The target is an antibiotic biosynthesis monooxygenase from Actinomycetota.

Target sequence: MSIVVVATAFPVPEHRAEVIAAFEEAITRVHDEPGVERYALHEGPDRLVMIEEYESAEARSEHLKGKALGDLRSALEGKLSSALDVQVLTPHPAGDPQKGAL

Starting nanobody sequence: QVQLQESGGGLVQPGGSLRLSCAASGFTIDDYTMSWVRQAPGEGREWVSDILSEGGVIFYADSVKGRFTIARDNVKNTLYLLMDSLKSDDTAVYYCARSDKQFGFGVASAYDHWGQGTQVTVSS

In silico complex, binder last:
Amino acid sequence: MSIVVVATAFPVPEHRAEVIAAFEEAITRVHDEPGVERYALHEGPDRLVMIEEYESAEARSEHLKGKALGDLRSALEGKLSSALDVQVLTPHPAGDPQKGAL
Amino acid sequence: QVQLQESGGGLVQPGGSLRLSCAASGFTIDDYTMSWVRQAPGEGREWVSDILSEGGVIFYADSVKGRFTIARDNVKNTLYLLMDSLKSDDTAVYYCARSDKQFGFGVASAYDHWGQGTQVTVSS
């Protein structure tokens, strides 16, 4: 069963560029991890949102233990204004296959 | 009431080892992300290590990787920090902290409860 994750970061404004760079570095490594179907950064005015998809709970578990996430954790230290918000979701496909599913 | 009580600090020579304990009450420690955070004299708080509720995933600050080990004992409801190869730069008050979030990525506002701290002094 695939897993969708929405992770929201709130950078300290002075560190926003550094936080984006840290996510970009993580992206290049996470895309090589087995079972990662999507790992895509999105920008809002005061936040950054990673939209993630894993082919299974096992794939997500391995991502959590991976070096890329550990290095990201270290790179973000002191650069966020609040705790990372993580929503773990189950897909609910509906309607047009392209518009109603990831 | 949620309480966290650190112990095990002390004076140690460079290269020495210490084991810090954090006894938790009022909650089950494996239900939360637990962290060690330290504060050297005249400095801000510095994150040391996390152990996440999800899967027991562990993170370390670069300054302590390979020297420190975080662990928890769910039977004793106690968090540990095993510190090896101690250096003078490790001198600080060490705090145990609980996060109300699944990930406590390095922000002071991520911790909803703190212990009183235990002093570690590394000196020749």
């Amino acid at each position: 069963m695939s897993i969708v994750v929405v992770a929201t970061a709130f950078p300290v404004p002075e560190h926003r560029a550094e936080v984006i760079a840290a996510f970009e570095e993580a992206i290049t490594r996470v895309h090589d991890e087995p079972g990662v179907e999507r790992y895509a950064l999105h920008e809002g005015p005061d936040r950054l949102v990673m939209i993630e998809e894993y082919e299974s709970a096992e794939a997500r578990s391995e991502h959590l233990k991976g070096k890329a996430l550990g290095d990201l954790r270290s790179a973000l230290e002191g650069k966020l204004s609040s705790a990372l918000d993580v929503q773990v979701l189950t897909p609910h496909p509906a309607g047009d296959p392209q518009k109603g599913a990831l | 009431q949620v309480q966290l009580q650190e112990s095990g600090g002390g004076l140690v020579q460079p290269g020495g080892s210490l084991r810090l304990s954090c006894a938790a009450s009022g909650f089950t420690i494996d239900d939360y992300t637990m962290s060690w955070v330290r504060q050297a004299p005249g400095e801000g708080r510095e994150w040391v290590s996390d152990i996440l509720s999800e899967g027991g995933v562990i993170f370390y600050a670069d300054s302590v990787k390979g020297r420190f080990t975080i662990a928890r004992d769910n039977v004793k409801n106690t968090l540990y920090l095993l510190m090896d190869s101690l250096k003078s730069d490790d001198t600080a008050v060490y705090y145990c902290a609980r996060s109300d979030k699944q990930f406590g990525f390095g922000v002071a506002s991520a911790y909803d409860h703190w212990g009183q701290g235990t002093q570690v002094t590394v000196s020749s």

Every structure and binding outcome here is a prediction from a modeled interface, and none has been measured.

## F105S + Y111K

What happens when two aromatic residues in the binder's CDR3 become polar? F105S + Y111K is predicted to be strongly deleterious. In the parent, Phe105 rests against target Leu69 and Leu84, while Tyr111 only grazes target Arg73. The variant has no reliable pose, so the lost hydrophobic packing is a plausible but unconfirmed cause.

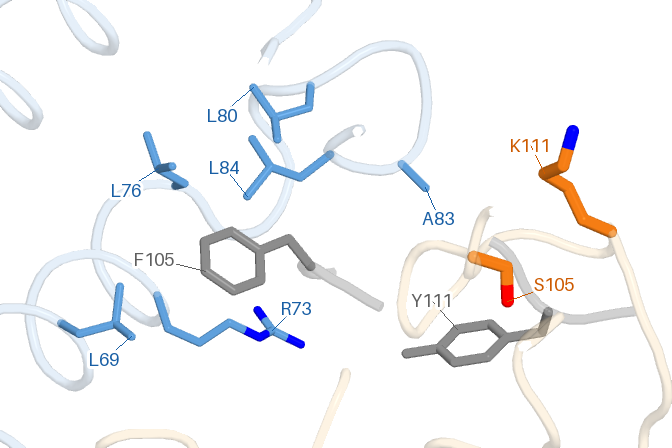
F105S + Y111K laid onto the parent's pose near target Leu69, Arg73 and Leu84, with old side chains gray, new ones orange and target residues blue. Dashes in these pictures mark polar contacts in a single prediction; the text goes by what most predictions agree on, which may be fewer bonds.

## S109E

Does a negative charge at binder position 109 matter? S109E is predicted to be neutral. Neither serine nor glutamate keeps a steady contact with the target from this part of CDR3, and the parent stays.

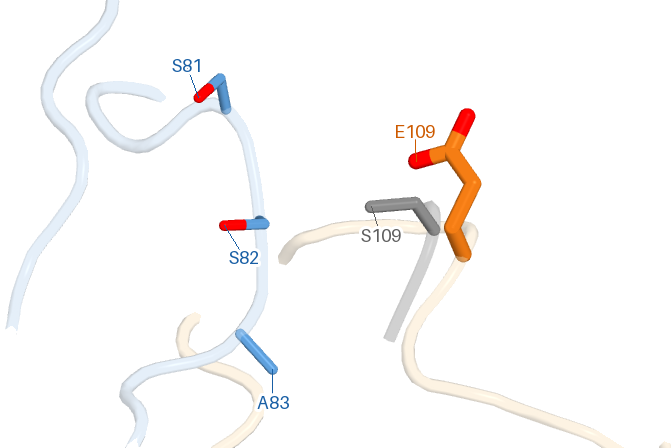
S109E with target Ser81, Ser82 and Ala83.

## F103M + G104A

How do methionine and alanine fare in the middle of CDR3? F103M + G104A is predicted to be deleterious. Phe103 only brushes target Val86, whereas Met103 packs against target Leu84 and forms a backbone hydrogen bond with it. Ala104 adds a faint touch on target Ala83. These apparent gains do not explain the result.

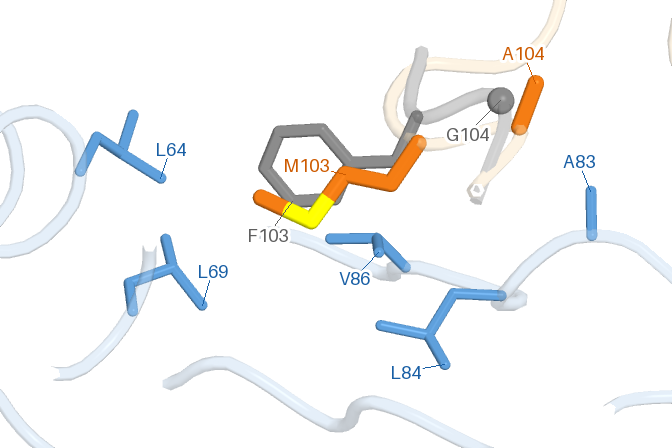
F103M + G104A beside target Ala83, Leu84 and Val86.

## Q102L

What does leucine do in place of the binder's Gln102? Q102L is predicted to be beneficial, and this variant becomes the parent. Glutamine has no lasting contact, while leucine lightly touches target Arg60 and Val86.

More happens elsewhere: binder Phe103 gains packing on target Leu69 and a backbone hydrogen bond with target Leu84, and binder Val57 reaches target Lys65. The nonpolar side chain may help CDR3 settle against this hydrophobic surface.

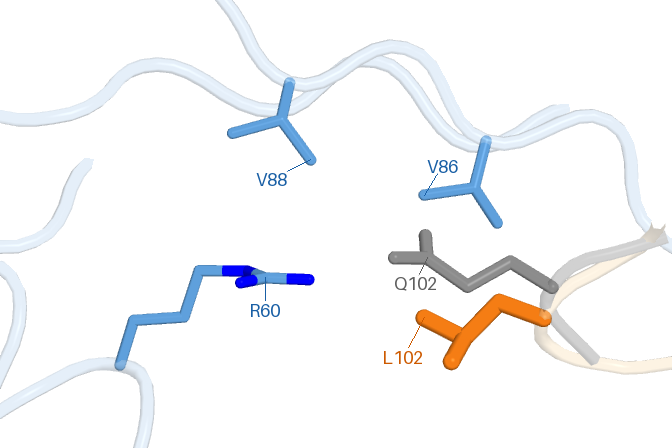
Q102L with target Arg60, Val86 and Val88.

## G104H + G106Y

Can rings replace two CDR3 glycines? G104H + G106Y is predicted to be strongly deleterious. The parent's Gly104 skims target Ala83, and its Gly106 skims target Arg73 and Glu77. No dependable pose emerges for the variant. The rings may crowd the interface or distort the loop.

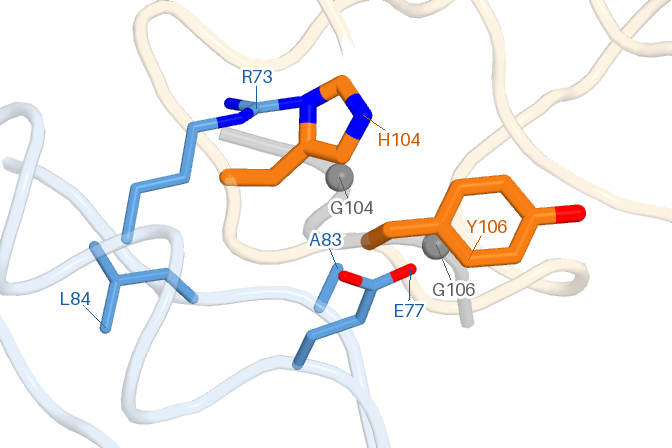
G104H + G106Y near target Arg73, Glu77 and Ala83.

## G104T

What about threonine at 104 alone? G104T is predicted to be neutral and is not kept. Threonine retains the faint contact with target Ala83 and adds one with target Arg73, while packing elsewhere is both gained and lost. This position apparently does not require glycine.

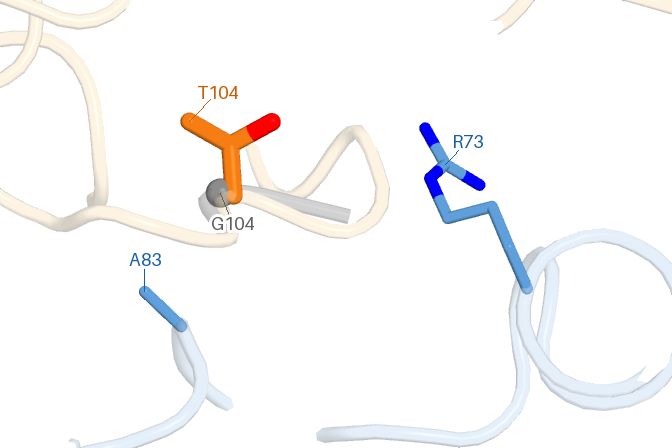
G104T with target Arg73 and Ala83.

## G55A + V57A

What follows from two alanines in CDR2? G55A + V57A is predicted to be beneficial, and both substitutions carry forward. Gly55 has no steady contact, but Ala55 sits against Ser61 and Leu64 on a target helix. Binder Ala57 still reaches target Leu64 and Lys65, as valine does. Small side chains may fit this helix snugly, though neither substitution can claim the credit alone.

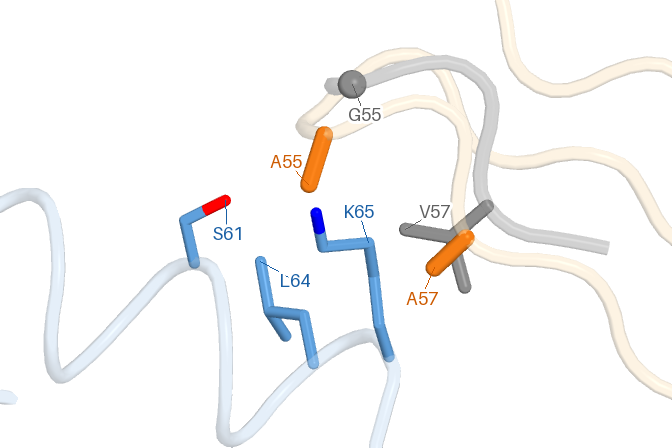
G55A + V57A beside target Ser61, Leu64 and Lys65.

## E54F

Can an aromatic ring stand in for the binder's Glu54? E54F is predicted to be strongly deleterious. Glutamate forms a salt bridge with target Arg60. Phenylalanine instead lies against target Arg60, Ser61 and Leu64, the pose shifts, and binder Ala55 loses its helix contacts. Even with a new salt bridge from binder Lys101 to target Asp85, the rearrangement seems not to repay those losses.

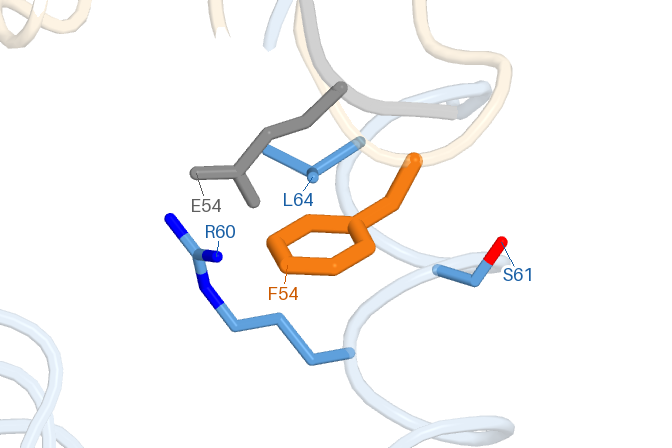
E54F with target Arg60, Ser61 and Leu64.

## A55W + K101F

What if CDR2 and CDR3 each gain an aromatic residue? A55W + K101F is predicted to be strongly deleterious. In the parent, Ala55 meets target Ser61 and Leu64, and Lys101 leans on target Ala83. The variant cannot be placed with confidence. Tryptophan may be too large beside the helix, but losing the lysine could also matter.

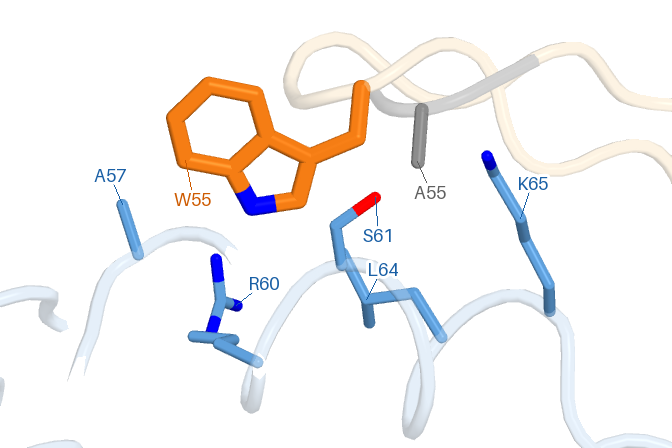
A55W near target Arg60, Ser61, Leu64 and Lys65.

## E54W

How does tryptophan compare with glutamate at 54? E54W is predicted to be deleterious. The ring spreads across the target's Ile3, Ala57, Arg60, Leu64 and Val88, but again the Arg60 salt bridge goes, the pose moves and binder Ala55 loses its packing. The broader contact may explain why the penalty is milder than with phenylalanine.

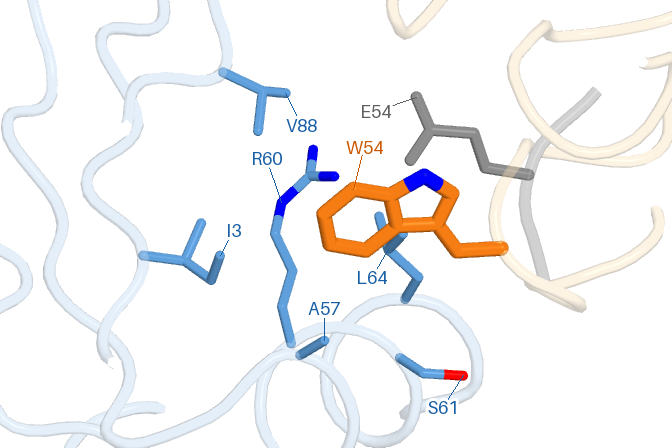
E54W among target Ile3, Ala57, Arg60, Leu64 and Val88.

## A57V + L102Q

What happens when binder positions 57 and 102 return to their starting residues? A57V + L102Q is predicted to be strongly deleterious. Val57 only grazes target Leu64, where alanine packs against both Leu64 and Lys65, and Gln102 gives up leucine's light contacts. The pose shifts and binder Ala55 loses its hold on the helix, suggesting that its fit depends on Ala57, Leu102 or both.

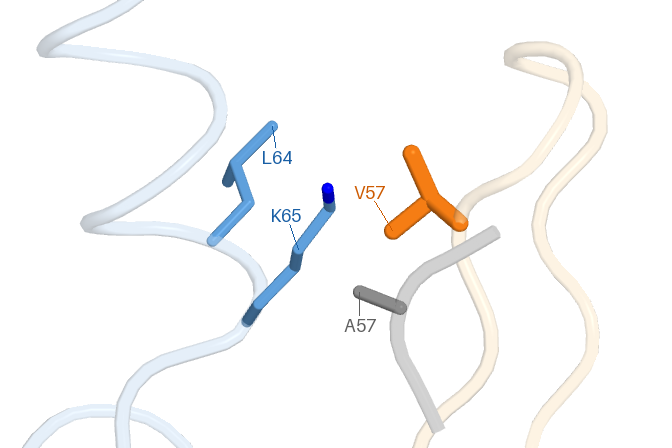
A57V with target Leu64 and Lys65.

## F59V + V107N

What comes of a smaller residue at 59 and a polar one at 107? F59V + V107N is predicted to be strongly deleterious. The parent's Phe59 covers target Leu69, Gly70 and Arg73, and its Val107 rests on target Ser81 and Ser82. Both patches may suffer, but the variant has no trustworthy pose and the two effects cannot be separated.

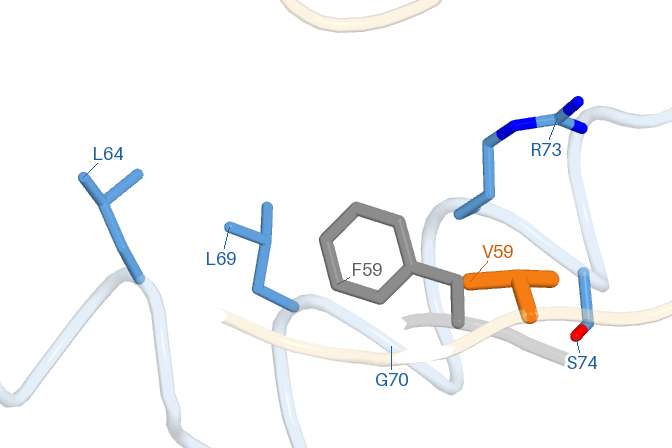
F59V near target Leu69, Gly70 and Arg73.

## F103L + G104V

How do branched aliphatic residues fare at 103 and 104? F103L + G104V is predicted to be beneficial, making this variant the parent. Leu103 gives up the ring's contacts with target Leu64 and Leu69 but keeps those with Leu84 and Val86, including the backbone hydrogen bond to Leu84. Val104, like glycine, just brushes target Ala83.

Nearby, binder Phe105 gains packing on target Leu84, and binder Val107 on target Ala83. The pair may work by seating the rest of the loop better.

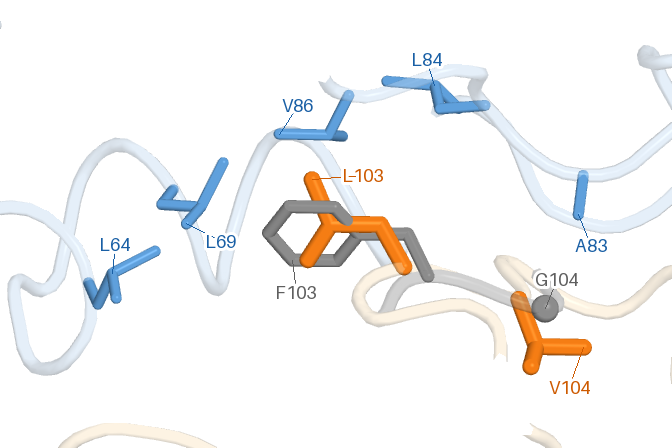
F103L + G104V beside target Ala83, Leu84 and Val86.

## L102W

What does a larger hydrophobic residue do at 102? L102W is predicted to be strongly deleterious. Where leucine makes only glancing contacts, tryptophan presses on target Leu64, Leu84 and Val86. However, the binder's Ala55, Ala57 and Leu103 lose packing on target Leu64, Lys65 and Leu84, respectively. The ring appears to gain its contacts at their expense.

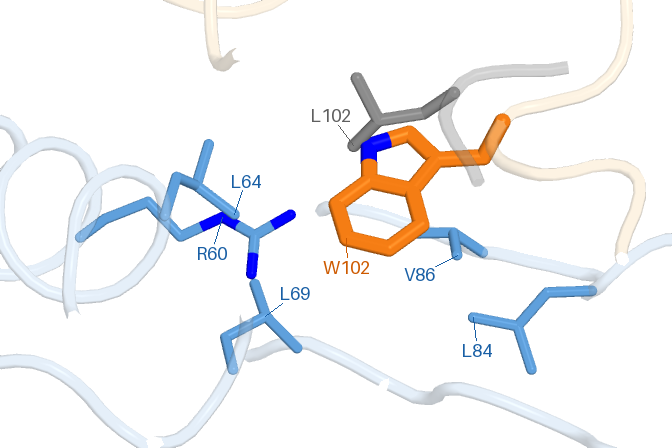
L102W with target Leu64, Leu84 and Val86.

## F59Y + F105E

Can two interface phenylalanines give way to more polar residues? F59Y + F105E is predicted to be strongly deleterious. Binder Tyr59 preserves the ring's packing and adds a hydrogen bond to the backbone of target Leu64. Binder Glu105 forms a salt bridge with target Arg73 but loses phenylalanine's contacts with target Leu69 and Leu76. That makes F105E the likelier cause, although this pair cannot establish it.

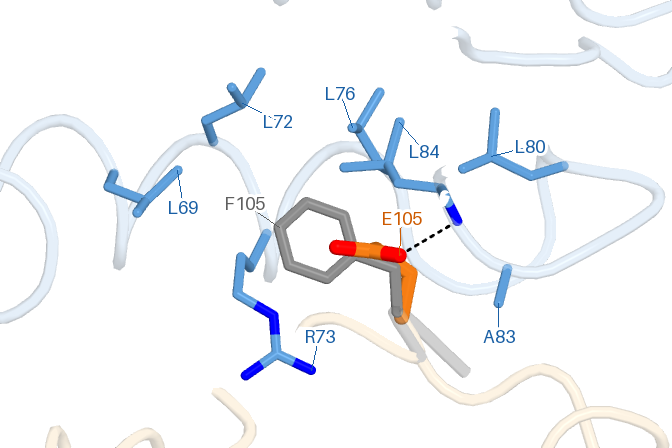
F105E among target Leu69, Arg73, Leu76, Leu80 and Leu84.

## V104T

Does exchanging a methyl for a hydroxyl at 104 matter? V104T is predicted to be deleterious. Both residues touch target Ala83 only lightly, but binder Leu103 loses its packing on target Val86, and binder Val107 on target Ser81 and Ala83. Since threonine is about equal to glycine in the earlier variant, valine's nonpolar character may be what helps position the loop.

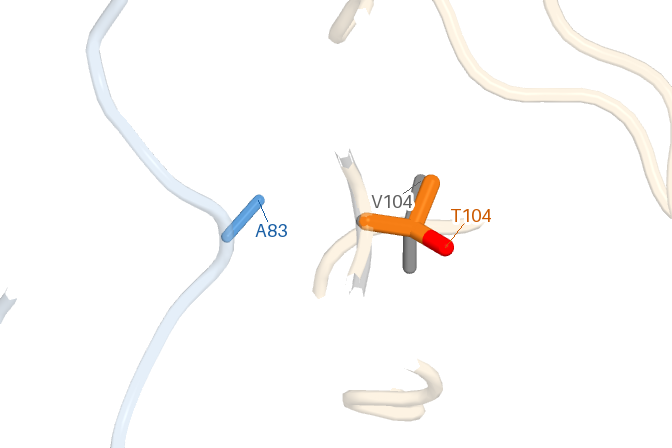
V104T beside target Ala83.

## F105D

What does an acidic residue at 105 do on its own? F105D is predicted to be strongly deleterious. The parent's Phe105 nestles among target Leu69, Arg73, Leu76, Leu80 and Leu84. Aspartate keeps only Arg73, with which it forms a salt bridge, and binder Leu103 loses its backbone hydrogen bond. A charge pair seems a poor trade for filling this leucine-lined pocket.

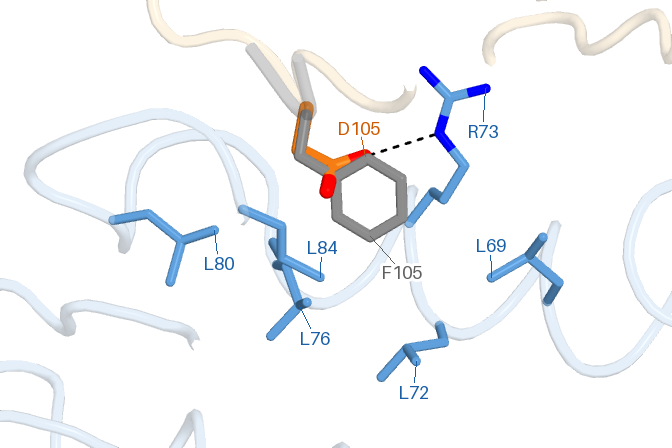
F105D among target Leu69, Arg73, Leu76, Leu80 and Leu84.

## The final design

The best design carries G55A + V57A + Q102L + F103L + G104V. It is predicted to bind far better than the starting nanobody, and its interface is modeled with confidence.

Final sequence: QVQLQESGGGLVQPGGSLRLSCAASGFTIDDYTMSWVRQAPGEGREWVSDILSEAGAIFYADSVKGRFTIARDNVKNTLYLLMDSLKSDDTAVYYCARSDKLLVFGVASAYDHWGQGTQVTVSS

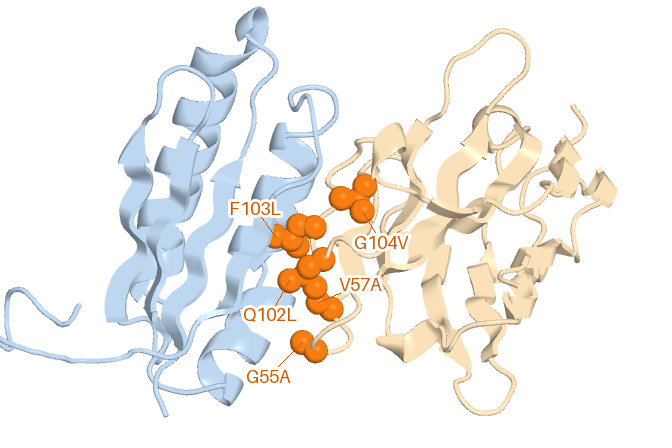
The final complex, with the target pale blue, the binder pale orange and side chains that differ from the start as orange spheres.

## What this target wants

The predictions favor a hydrophobic CDR3, with Phe105 in the target's leucine pocket, Leu103 packed against and backbone-bonded to target Leu84, and Val107 along the target loop from Leu80 to Ala83. Medium-sized nonpolar residues suit binder positions 102 and 104, even though they hardly touch the target.

In CDR2, the favored arrangement pairs Glu54 with target Arg60, sets alanines at 55 and 57 against the helix around target Leu64, and lays Phe59 over target Leu69, Gly70 and Arg73. Binder Trp47 packs against that arginine and Asp50 forms a salt bridge with it, though neither is varied here.

The predictions disfavor aromatics at binder position 54, tryptophan at 102 and acidic residues at 105. Rings at 55, 101, 104 and 106 are also suspect, but appear only in paired substitutions. Across these models, a new contact is worth little if it displaces the packing around it.